Antibody Fv mutations against a bacterial toxin

The starting design was an antibody Fv, modelled with its heavy-chain CDR-H3 and light-chain CDR-L1 and CDR-L2 against a bacterial toxin.

Toxin: MQKVDFNDVMVAINRGNILDIVHHPQRKKYPNQRIFIIQINQYAYLVPFIEDEEKIFLKTIYPSRKATKDYIINK

Starting design: VH: EVQLVESGGGLVQPGRSLRLSCAASGFTISESDMHWARQVPGKGLEWVSGISAEGDIIEYADSVKGRFAMSRDNAKNSLYLEMNSLRTEDTALYYCAKTREFDISSIPLGMGVWGQGTTVTVSS VL: DIQMTQSPSSLSASVGDRVTITCRASQSVSNRLSWYQQKPGKAPKLLINSFNLLFSGVPPWFSGSGSGTDFTLTISSLQPEDFATYYCQQLQGPIATFGQGTKVEIK

Predicted structure:
């Protein structure tokens, strides 16, 4: 199984496979960070990001069993 | 701080030329697509022209094609719009604008930074 | 060239109303449609990025939806500061097209 990278994330975003955008749950530690919830191949990935006036900066990619259950399976 | 400042507007007669400038600060102008847009007072926004970040693609709205020439000077971090054969319908407030993008791709997100505009009045 | 048609061209609403503005493209623009707010005498402000992504600092009562040719900007509970003109815009590479605008006025 090939590891998901940022190119896979960009393909999914370009195809409209953004399931949700949420604030980072640790609001005190990451007050300005939001998270894309992205569907790739029937699985959900969390992609934390920050932004300014000119760019969105993607931080990393986490696969999520909970988000897959909540956003894809249990819809 | 990311800023765009337009200049070079003024009052000109039909058939004459003007050159608009847009000075960028807080970012490198060749890192994103850049645009000119205009707005007649009390009317809607109209896209005028755009240049790709790489500088290899320049496109124009049909209403200005053949009359306007957009260019960029990376050394001066500035954008230009050379407007020739001006018509009264070119009277407008002219904005330059910068797209937003993801840090890892050139896919545009929208025009996130705008200048305050420079006014061009074409009147006999 | 791609044409963008907004509907309605204007509307009157009260504070607290749900407001819906639609934008139709003459051909598919995929998810590459943005929304802008403009108040008199000011430059446009980006509200919704391409891909229906709410811009940072934009109030949560704004949302964008749709793909392909039909897009919607929703203001779920109109606030006093939201009386403005709204524009949709398609953006592909160095080419863009604005809709003609929708003016949201106080009733």
């Amino acid at each position: 199984m090939q590891k998901v990278d940022f190119n896979d994330v960009m393909v999914a975003i370009n195809r409209g496979n953004i399931l949700d955008i949420v604030h980072h749950p640790q609001r005190k530690k990451y007050p300005n960070q939001r998270i894309f919830i992205i569907q790739i191949n029937q699985y959900a990935y969390l992609v934390p990001f920050i932004e300014d006036e000119e760019k969105i900066f993607l931080k990393t990619i986490y696969p999520s069993r909970k988000a897959t259950k909540d956003y894809i399976i249990n819809k | 701080e990311v800023q765009l400042v337009e200049s070079g507007g003024g009052l000109v007669q039909p058939g004459r030329s003007l050159r608009l400038s847009c000075a960028a600060s807080g970012f490198t102008i060749s890192e994103s697509d850049m645009h000119w847009a205009r707005q007649v007072p009390g009317k809607g926004l109209e896209w005028v022209s755009g240049i790709s970040a790489e500088g290899d693609i320049i496109e124009y709205a049909d209403s200005v094609k053949g009359r306007f020439a957009m260019s960029r000077d990376n050394a001066k971090n500035s954008l230009y719009l050379e407007m020739n054969s001006l018509r009264t319908e070119d009277t407008a407030l002219y904005y330059c604008a910068k797209t937003r993008e993801f840090d890892i791709s050139s896919i545009p997100l929208g025009m996130g930074v705008w200048g305050q505009g420079t006014t061009v009045t074409v009147s006999s | 060239d791609i044409q963008m048609t907004q509907s309605p061209s204007s509307l009157s609403a009260s504070v607290g109303d749900r407001v819906t503005i639609t934008c139709r493209a003459s051909q598919s623009v995929s998810n590459r449609l943005s929304w802008y707010q403009q108040k008199p005498g000011k430059a446009p402000k980006l509200l919704i990025n391409s891909f229906n992504l709410l811009f940072s600092g934009v109030p949560p009562w704004f949302s964008g939806s749709g793909s392909g040719t039909d897009f919607t900007l929703t203001i779920s509970s109109l606030q006093p500061e939201d009386f403005a003109t709204y524009y949709c815009q398609q953006l592909q590479g160095p080419i863009a097209t604005f809709g003609q605008g929708t003016k949201v006025e106080i009733k």

CDR-H3 ran along the toxin strand containing Ile56, making backbone hydrogen bonds and reaching the helix bearing Met10. The light-chain loops met toxin Ile13, Asn14, Arg34 and Phe36. Numbering is sequential along each chain. All structures and binding changes came from computer prediction, not from experiments. Each candidate was built on, and compared with, the best design so far.

1. Light-chain Leu53→Ile underperformed in silico and was dropped. This CDR-L2 leucine had rested against toxin Ile21 and Phe36. With isoleucine, which branches closer to the backbone, the complex could not be modelled reliably, so the cause remained unclear.

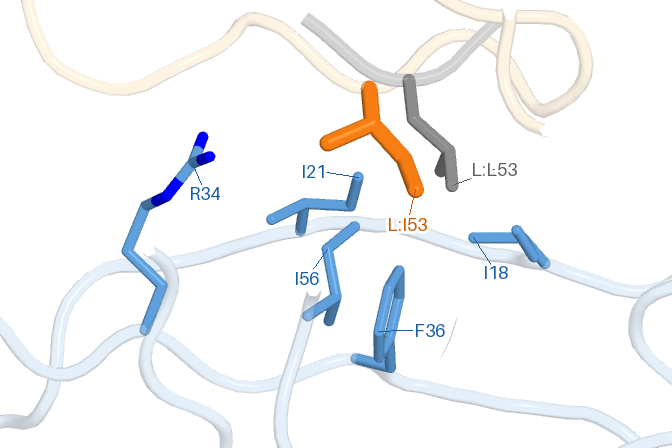
Light-chain Leu53→Ile near toxin Ile21 and Phe36, with the old side chain gray, the new one orange and toxin residues blue. These views use one predicted model apiece and draw its polar contacts as dashes; the description keeps to bonds found in a majority of the models.

2. With heavy-chain Glu101→Ile + light-chain Leu54→Tyr, the modelled interface improved, and both were kept. Ile101 preserved the backbone hydrogen bonds to toxin Glu54 and Ile56 and added packing against Lys55. Tyr54 hydrogen-bonded to toxin Arg34, as the leucine backbone had, and also lay against it. Heavy-chain Glu31 and Lys98 gained salt bridges to toxin Lys55 and Glu54, respectively. Neither mutation could be credited alone.

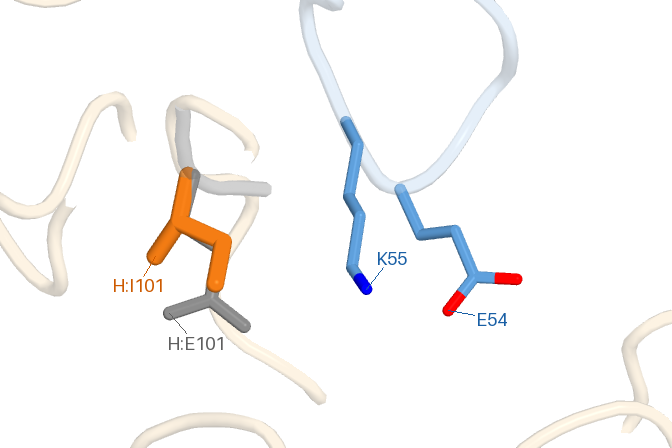
Heavy-chain Glu101→Ile beside toxin Glu54 and Lys55.

3. Heavy-chain Asp103→Arg + light-chain Phe51→Pro sent computed binding sharply down and was discarded. Asp103 had hydrogen-bonded to the backbone of toxin Ile56 and Leu58 and touched Phe57, while Phe51 had covered toxin Ile13 and Asn14. No dependable pose emerged. Either the charge reversal or proline's constraint on CDR-L2 could have been responsible.

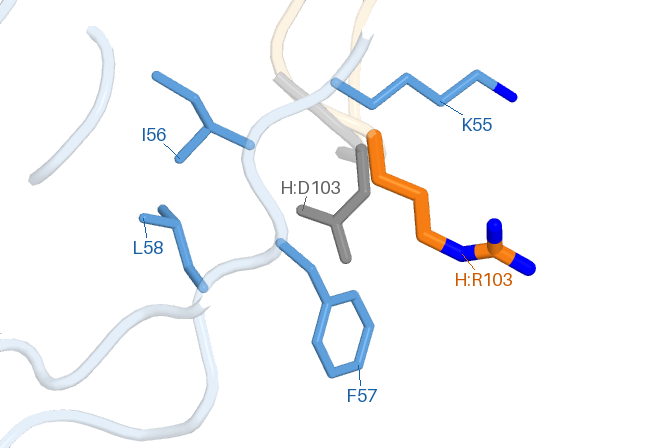
Heavy-chain Asp103→Arg alongside toxin Lys55, Ile56, Phe57 and Leu58.

4. Heavy-chain Glu31→Leu + light-chain Arg32→Pro was predicted to bind more weakly and was set aside. Glu31 in CDR-H1 had paired with toxin Lys55, despite sitting near the like-charged Glu54, and Arg32 in CDR-L1 had hydrogen-bonded to toxin Asn14. Neither nonpolar replacement made a lasting contact, and the heavy-chain Lys98 salt bridge also disappeared. These polar losses probably outweighed the few contacts gained elsewhere.

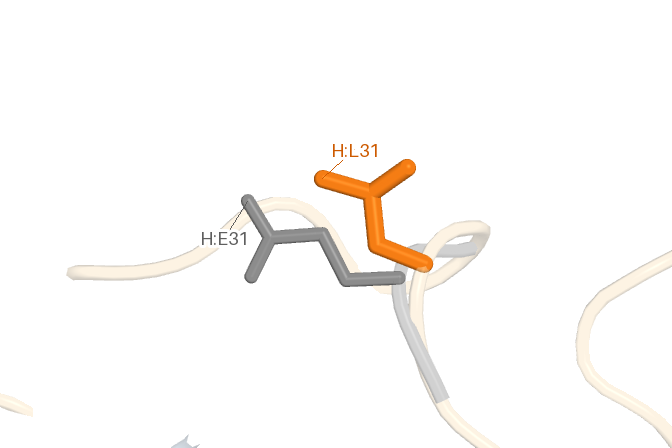
Heavy-chain Glu31→Leu, with the old binder laid onto the new pose and no toxin residue close enough to draw.

5. Heavy-chain Ile104→Val outperformed in silico and joined the best design so far. The smaller side chain reached the same hydrophobic toxin residues, Phe6, Met10 and Leu58, while light-chain Tyr54 stopped packing against toxin Arg34. The contacts did not explain the gain.

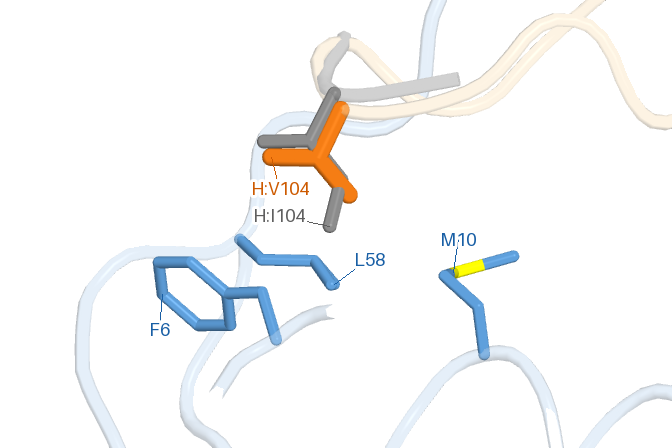
Heavy-chain Ile104→Val facing toxin Phe6, Met10 and Leu58.

6. Under heavy-chain Phe102→Lys + Ser105→Thr, the modelled interface deteriorated severely, and neither was kept. Phe102 had filled a hydrophobic patch formed by toxin Met10, Ile13, Phe36, Ile56 and Leu58, and Ser105 had touched Met10. The variant could not be placed with confidence. Burying a charge there was a likely cause, though the threonine was not tested separately.

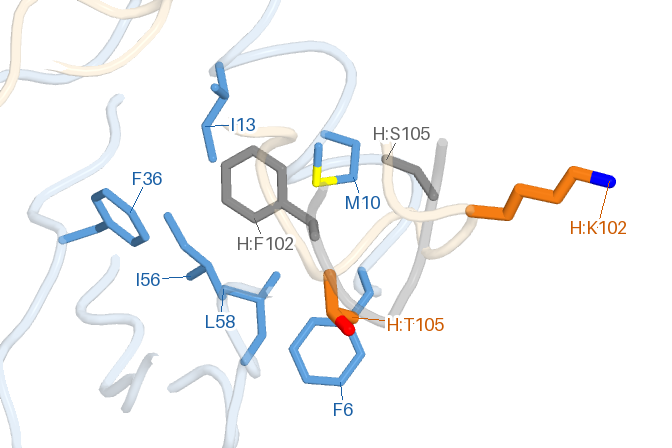
Heavy-chain Phe102→Lys + Ser105→Thr, laid onto the earlier pose near toxin Met10, Ile13, Phe36 and Ile56.

7. Heavy-chain Arg100→Asn was predicted to bind much more weakly and was rejected. The arginine had formed a salt bridge with toxin Glu51 and hydrogen bonds to the backbone of Asp52 and Glu53. Asparagine retained only packing against Glu54, suggesting that this acidic turn called for a long, positively charged partner.

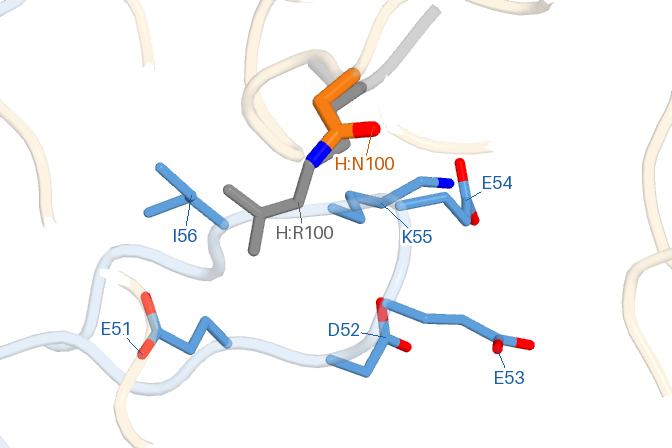
Heavy-chain Arg100→Asn beside toxin Glu51, Asp52, Glu53 and Glu54.

8. Heavy-chain Lys98→Arg + Phe102→Met underperformed by a wide margin in silico and was dropped. Lys98 had been salt-bridged to toxin Glu54, and Phe102 had sat between the toxin's helix and strands. No trustworthy pose was found. Flexible methionine may have filled that space less well than a ring, but the bulkier arginine could also have contributed.

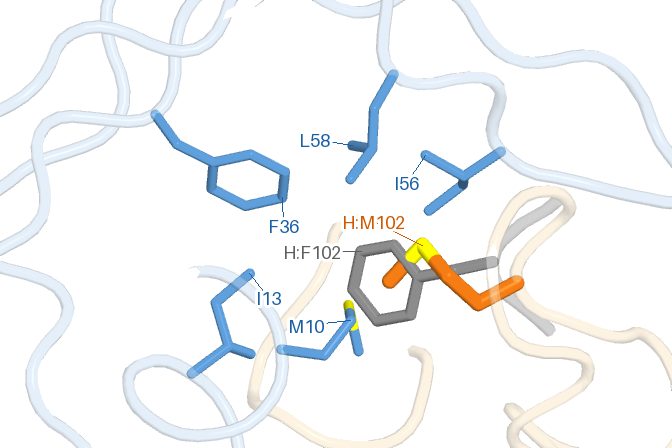
Heavy-chain Phe102→Met among toxin Met10, Ile13, Phe36, Ile56 and Leu58.

9. Computed binding went far down with heavy-chain Asp103→Trp + Val104→Phe, so both were discarded. The model gave no reliable arrangement. Two large rings may have crowded the stretch where Asp103 had bonded to the toxin backbone and Val104 had met toxin Phe6, Met10 and Leu58.

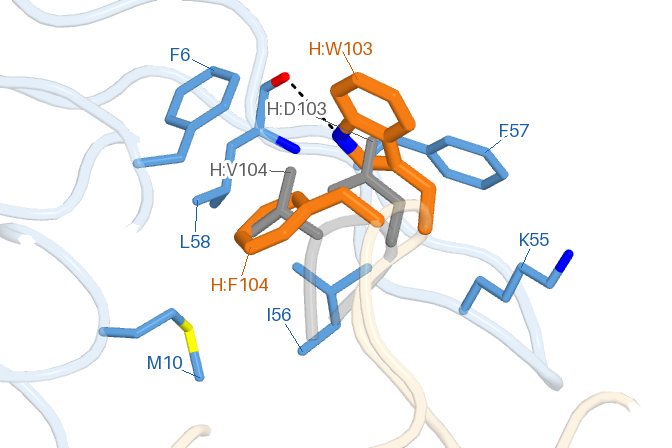
Heavy-chain Asp103→Trp + Val104→Phe near toxin Phe6, Met10, Phe57 and Leu58.

10. Light-chain Leu53→Ile improved the modelled interface and was carried forward. By now the leucine touched only toxin Ile18. Isoleucine reached Phe36 as well, plausibly improving hydrophobic packing, although light-chain Ser56 lost a backbone hydrogen bond to toxin Glu51. The same mutation had underperformed in candidate 1, so its effect apparently depended on the mutations adopted in between.

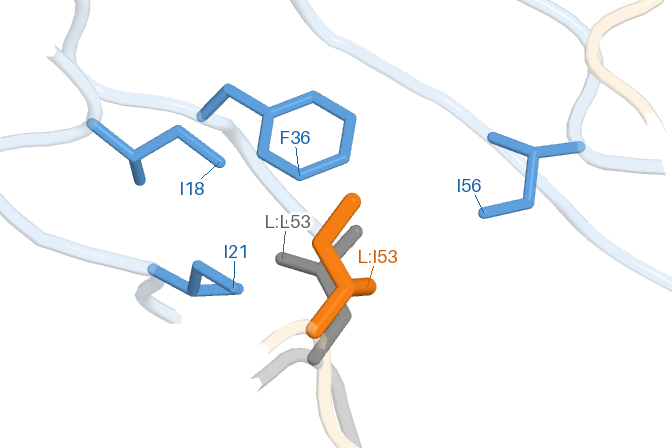
Light-chain Leu53→Ile near toxin Ile18, Ile21 and Phe36.

11. Heavy-chain Phe102→Tyr was predicted to bind far more weakly and was not retained. Adding a single hydroxyl left the complex without a credible pose. The patch around toxin Ile13, Phe36 and Ile56 probably offered neither room nor a hydrogen-bond partner for it.

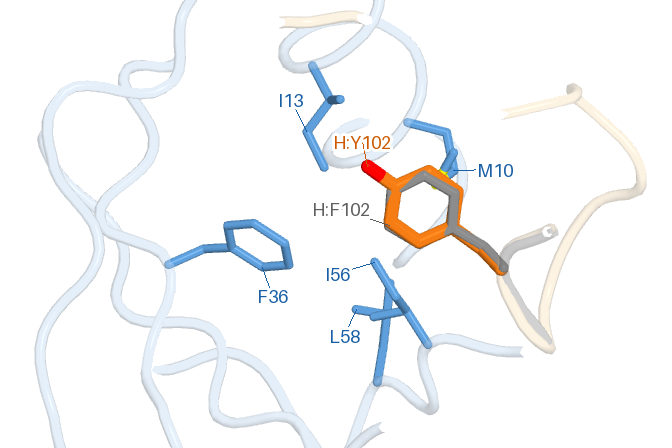
Heavy-chain Phe102→Tyr among toxin Met10, Ile13, Phe36, Ile56 and Leu58.

12. With light-chain Phe51→Gly + Ser56→Tyr, computed binding went down, and the pair was set aside. Tyr56 lay against toxin Glu51, Asp52 and Glu53, where serine had made little contact. Glycine, however, gave up the packing against toxin Ile13 and Asn14 and only grazed Ile18, and heavy-chain Val104 lost toxin Leu58. The added contacts, here and elsewhere, seemingly did not repay the lost packing.

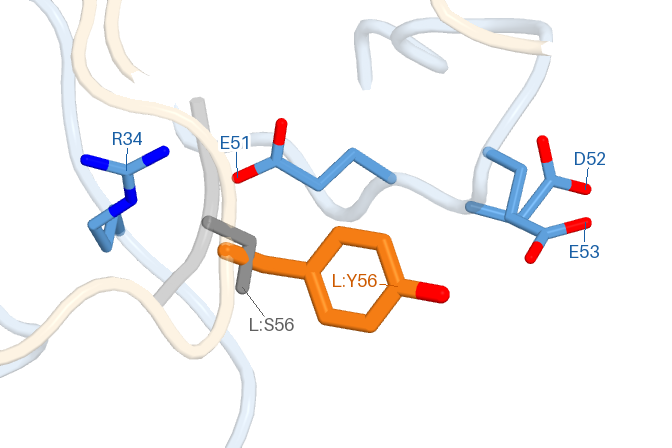
Light-chain Ser56→Tyr near toxin Arg34, Glu51, Asp52 and Glu53.

13. Light-chain Ile53→Trp underperformed in silico, so isoleucine stayed. Tryptophan kept toxin Ile18 and Phe36 and added Ile21 and Ile56, but heavy-chain Val104 and Phe27 lost their packing against toxin Leu58 and Glu54, respectively. The large ring may have gained its contacts by nudging the heavy chain out of position.

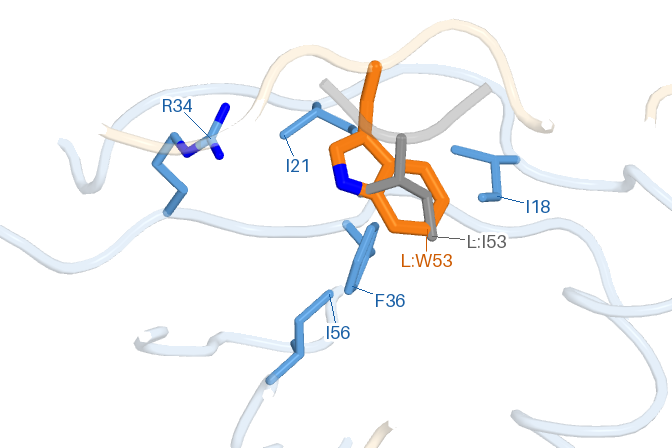
Light-chain Ile53→Trp among toxin Ile18, Ile21, Phe36 and Ile56.

14. The modelled interface deteriorated greatly with heavy-chain Phe102→Glu + Gly112→Ser, and both were rejected. No convincing pose remained. Gly112 had had no consistent toxin contact, though serine could have altered the shape of CDR-H3. A carboxylate in the hydrophobic patch was the likelier cause, in keeping with the other replacements of Phe102.

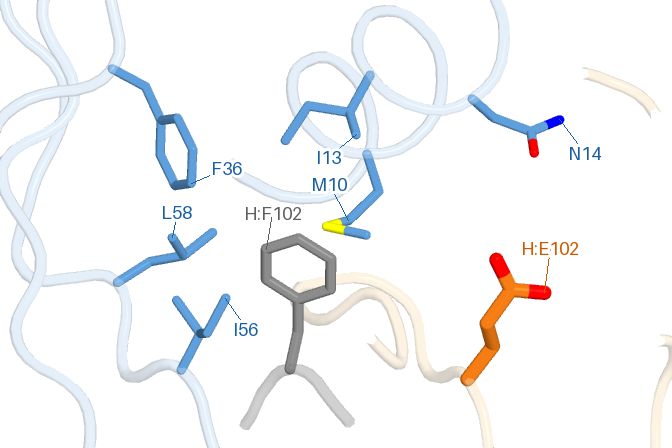
Heavy-chain Phe102→Glu, laid onto the earlier pose near toxin Met10, Ile13, Phe36 and Ile56.

15. Heavy-chain Ile101→Thr + light-chain Phe55→His was predicted to bind more tightly, and both were adopted. Thr101 kept the backbone hydrogen bonds to toxin Glu54 and Ile56 but no longer packed against Lys55. His55 brushed toxin Arg34, Glu51 and Glu53, where phenylalanine had made no regular contact, and light-chain Tyr54 regained its packing against Arg34. Polar side chains may have suited these charged surroundings, but their separate effects were unknown.

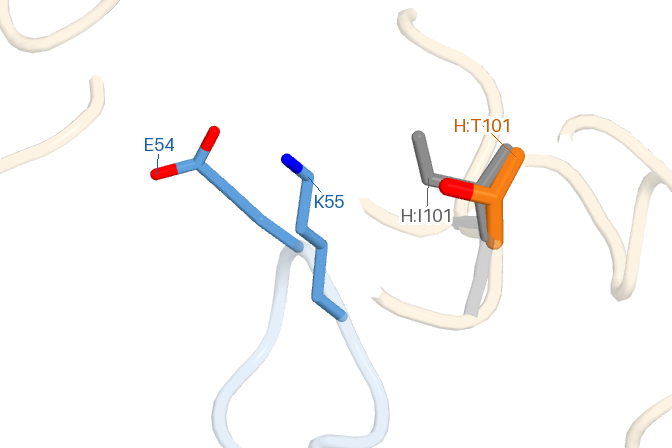
Heavy-chain Ile101→Thr beside toxin Glu54 and Lys55.

Candidate 15 was the best design overall, with a confidently modelled interface that far outperformed the start in silico. It carried heavy-chain Glu101→Thr + Ile104→Val and light-chain Leu53→Ile + Leu54→Tyr + Phe55→His.

Final design: VH: EVQLVESGGGLVQPGRSLRLSCAASGFTISESDMHWARQVPGKGLEWVSGISAEGDIIEYADSVKGRFAMSRDNAKNSLYLEMNSLRTEDTALYYCAKTRTFDVSSIPLGMGVWGQGTTVTVSS VL: DIQMTQSPSSLSASVGDRVTITCRASQSVSNRLSWYQQKPGKAPKLLINSFNIYHSGVPPWFSGSGSGTDFTLTISSLQPEDFATYYCQQLQGPIATFGQGTKVEIK

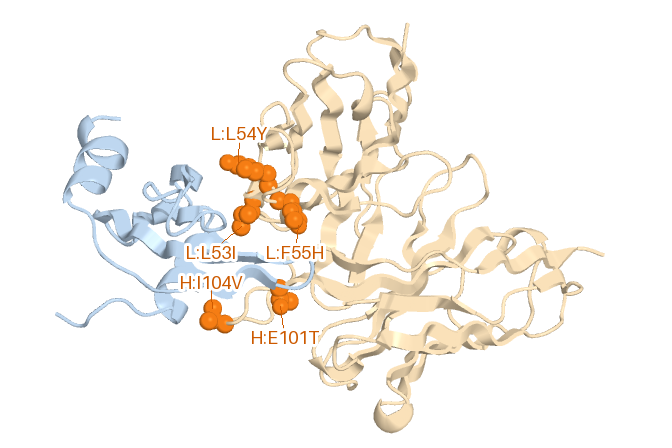
The final complex, with the toxin pale blue, the binder pale orange and side chains that differ from the start as orange spheres.

Against this toxin, the predictions favored a CDR-H3 bonded backbone to backbone with toxin Glu54 and Ile56. Heavy-chain Phe102 filled the hydrophobic patch, with compact Val104 beside it, Asp103 along the strand, and Arg100 and Lys98 facing the acidic turn. Heavy-chain position 101 kept its backbone bonds with varied side chains. On the light chain, the predictions favored Phe51 over the toxin helix, a medium-sized aliphatic residue at 53 and Tyr54 against toxin Arg34, although positions 51 and 54 were changed only in combinations. They argued against polar or charged groups at heavy-chain 102, a short neutral residue at 100, paired large rings at 103 and 104, tryptophan at light-chain 53, and the combinations that put proline into the light-chain loops.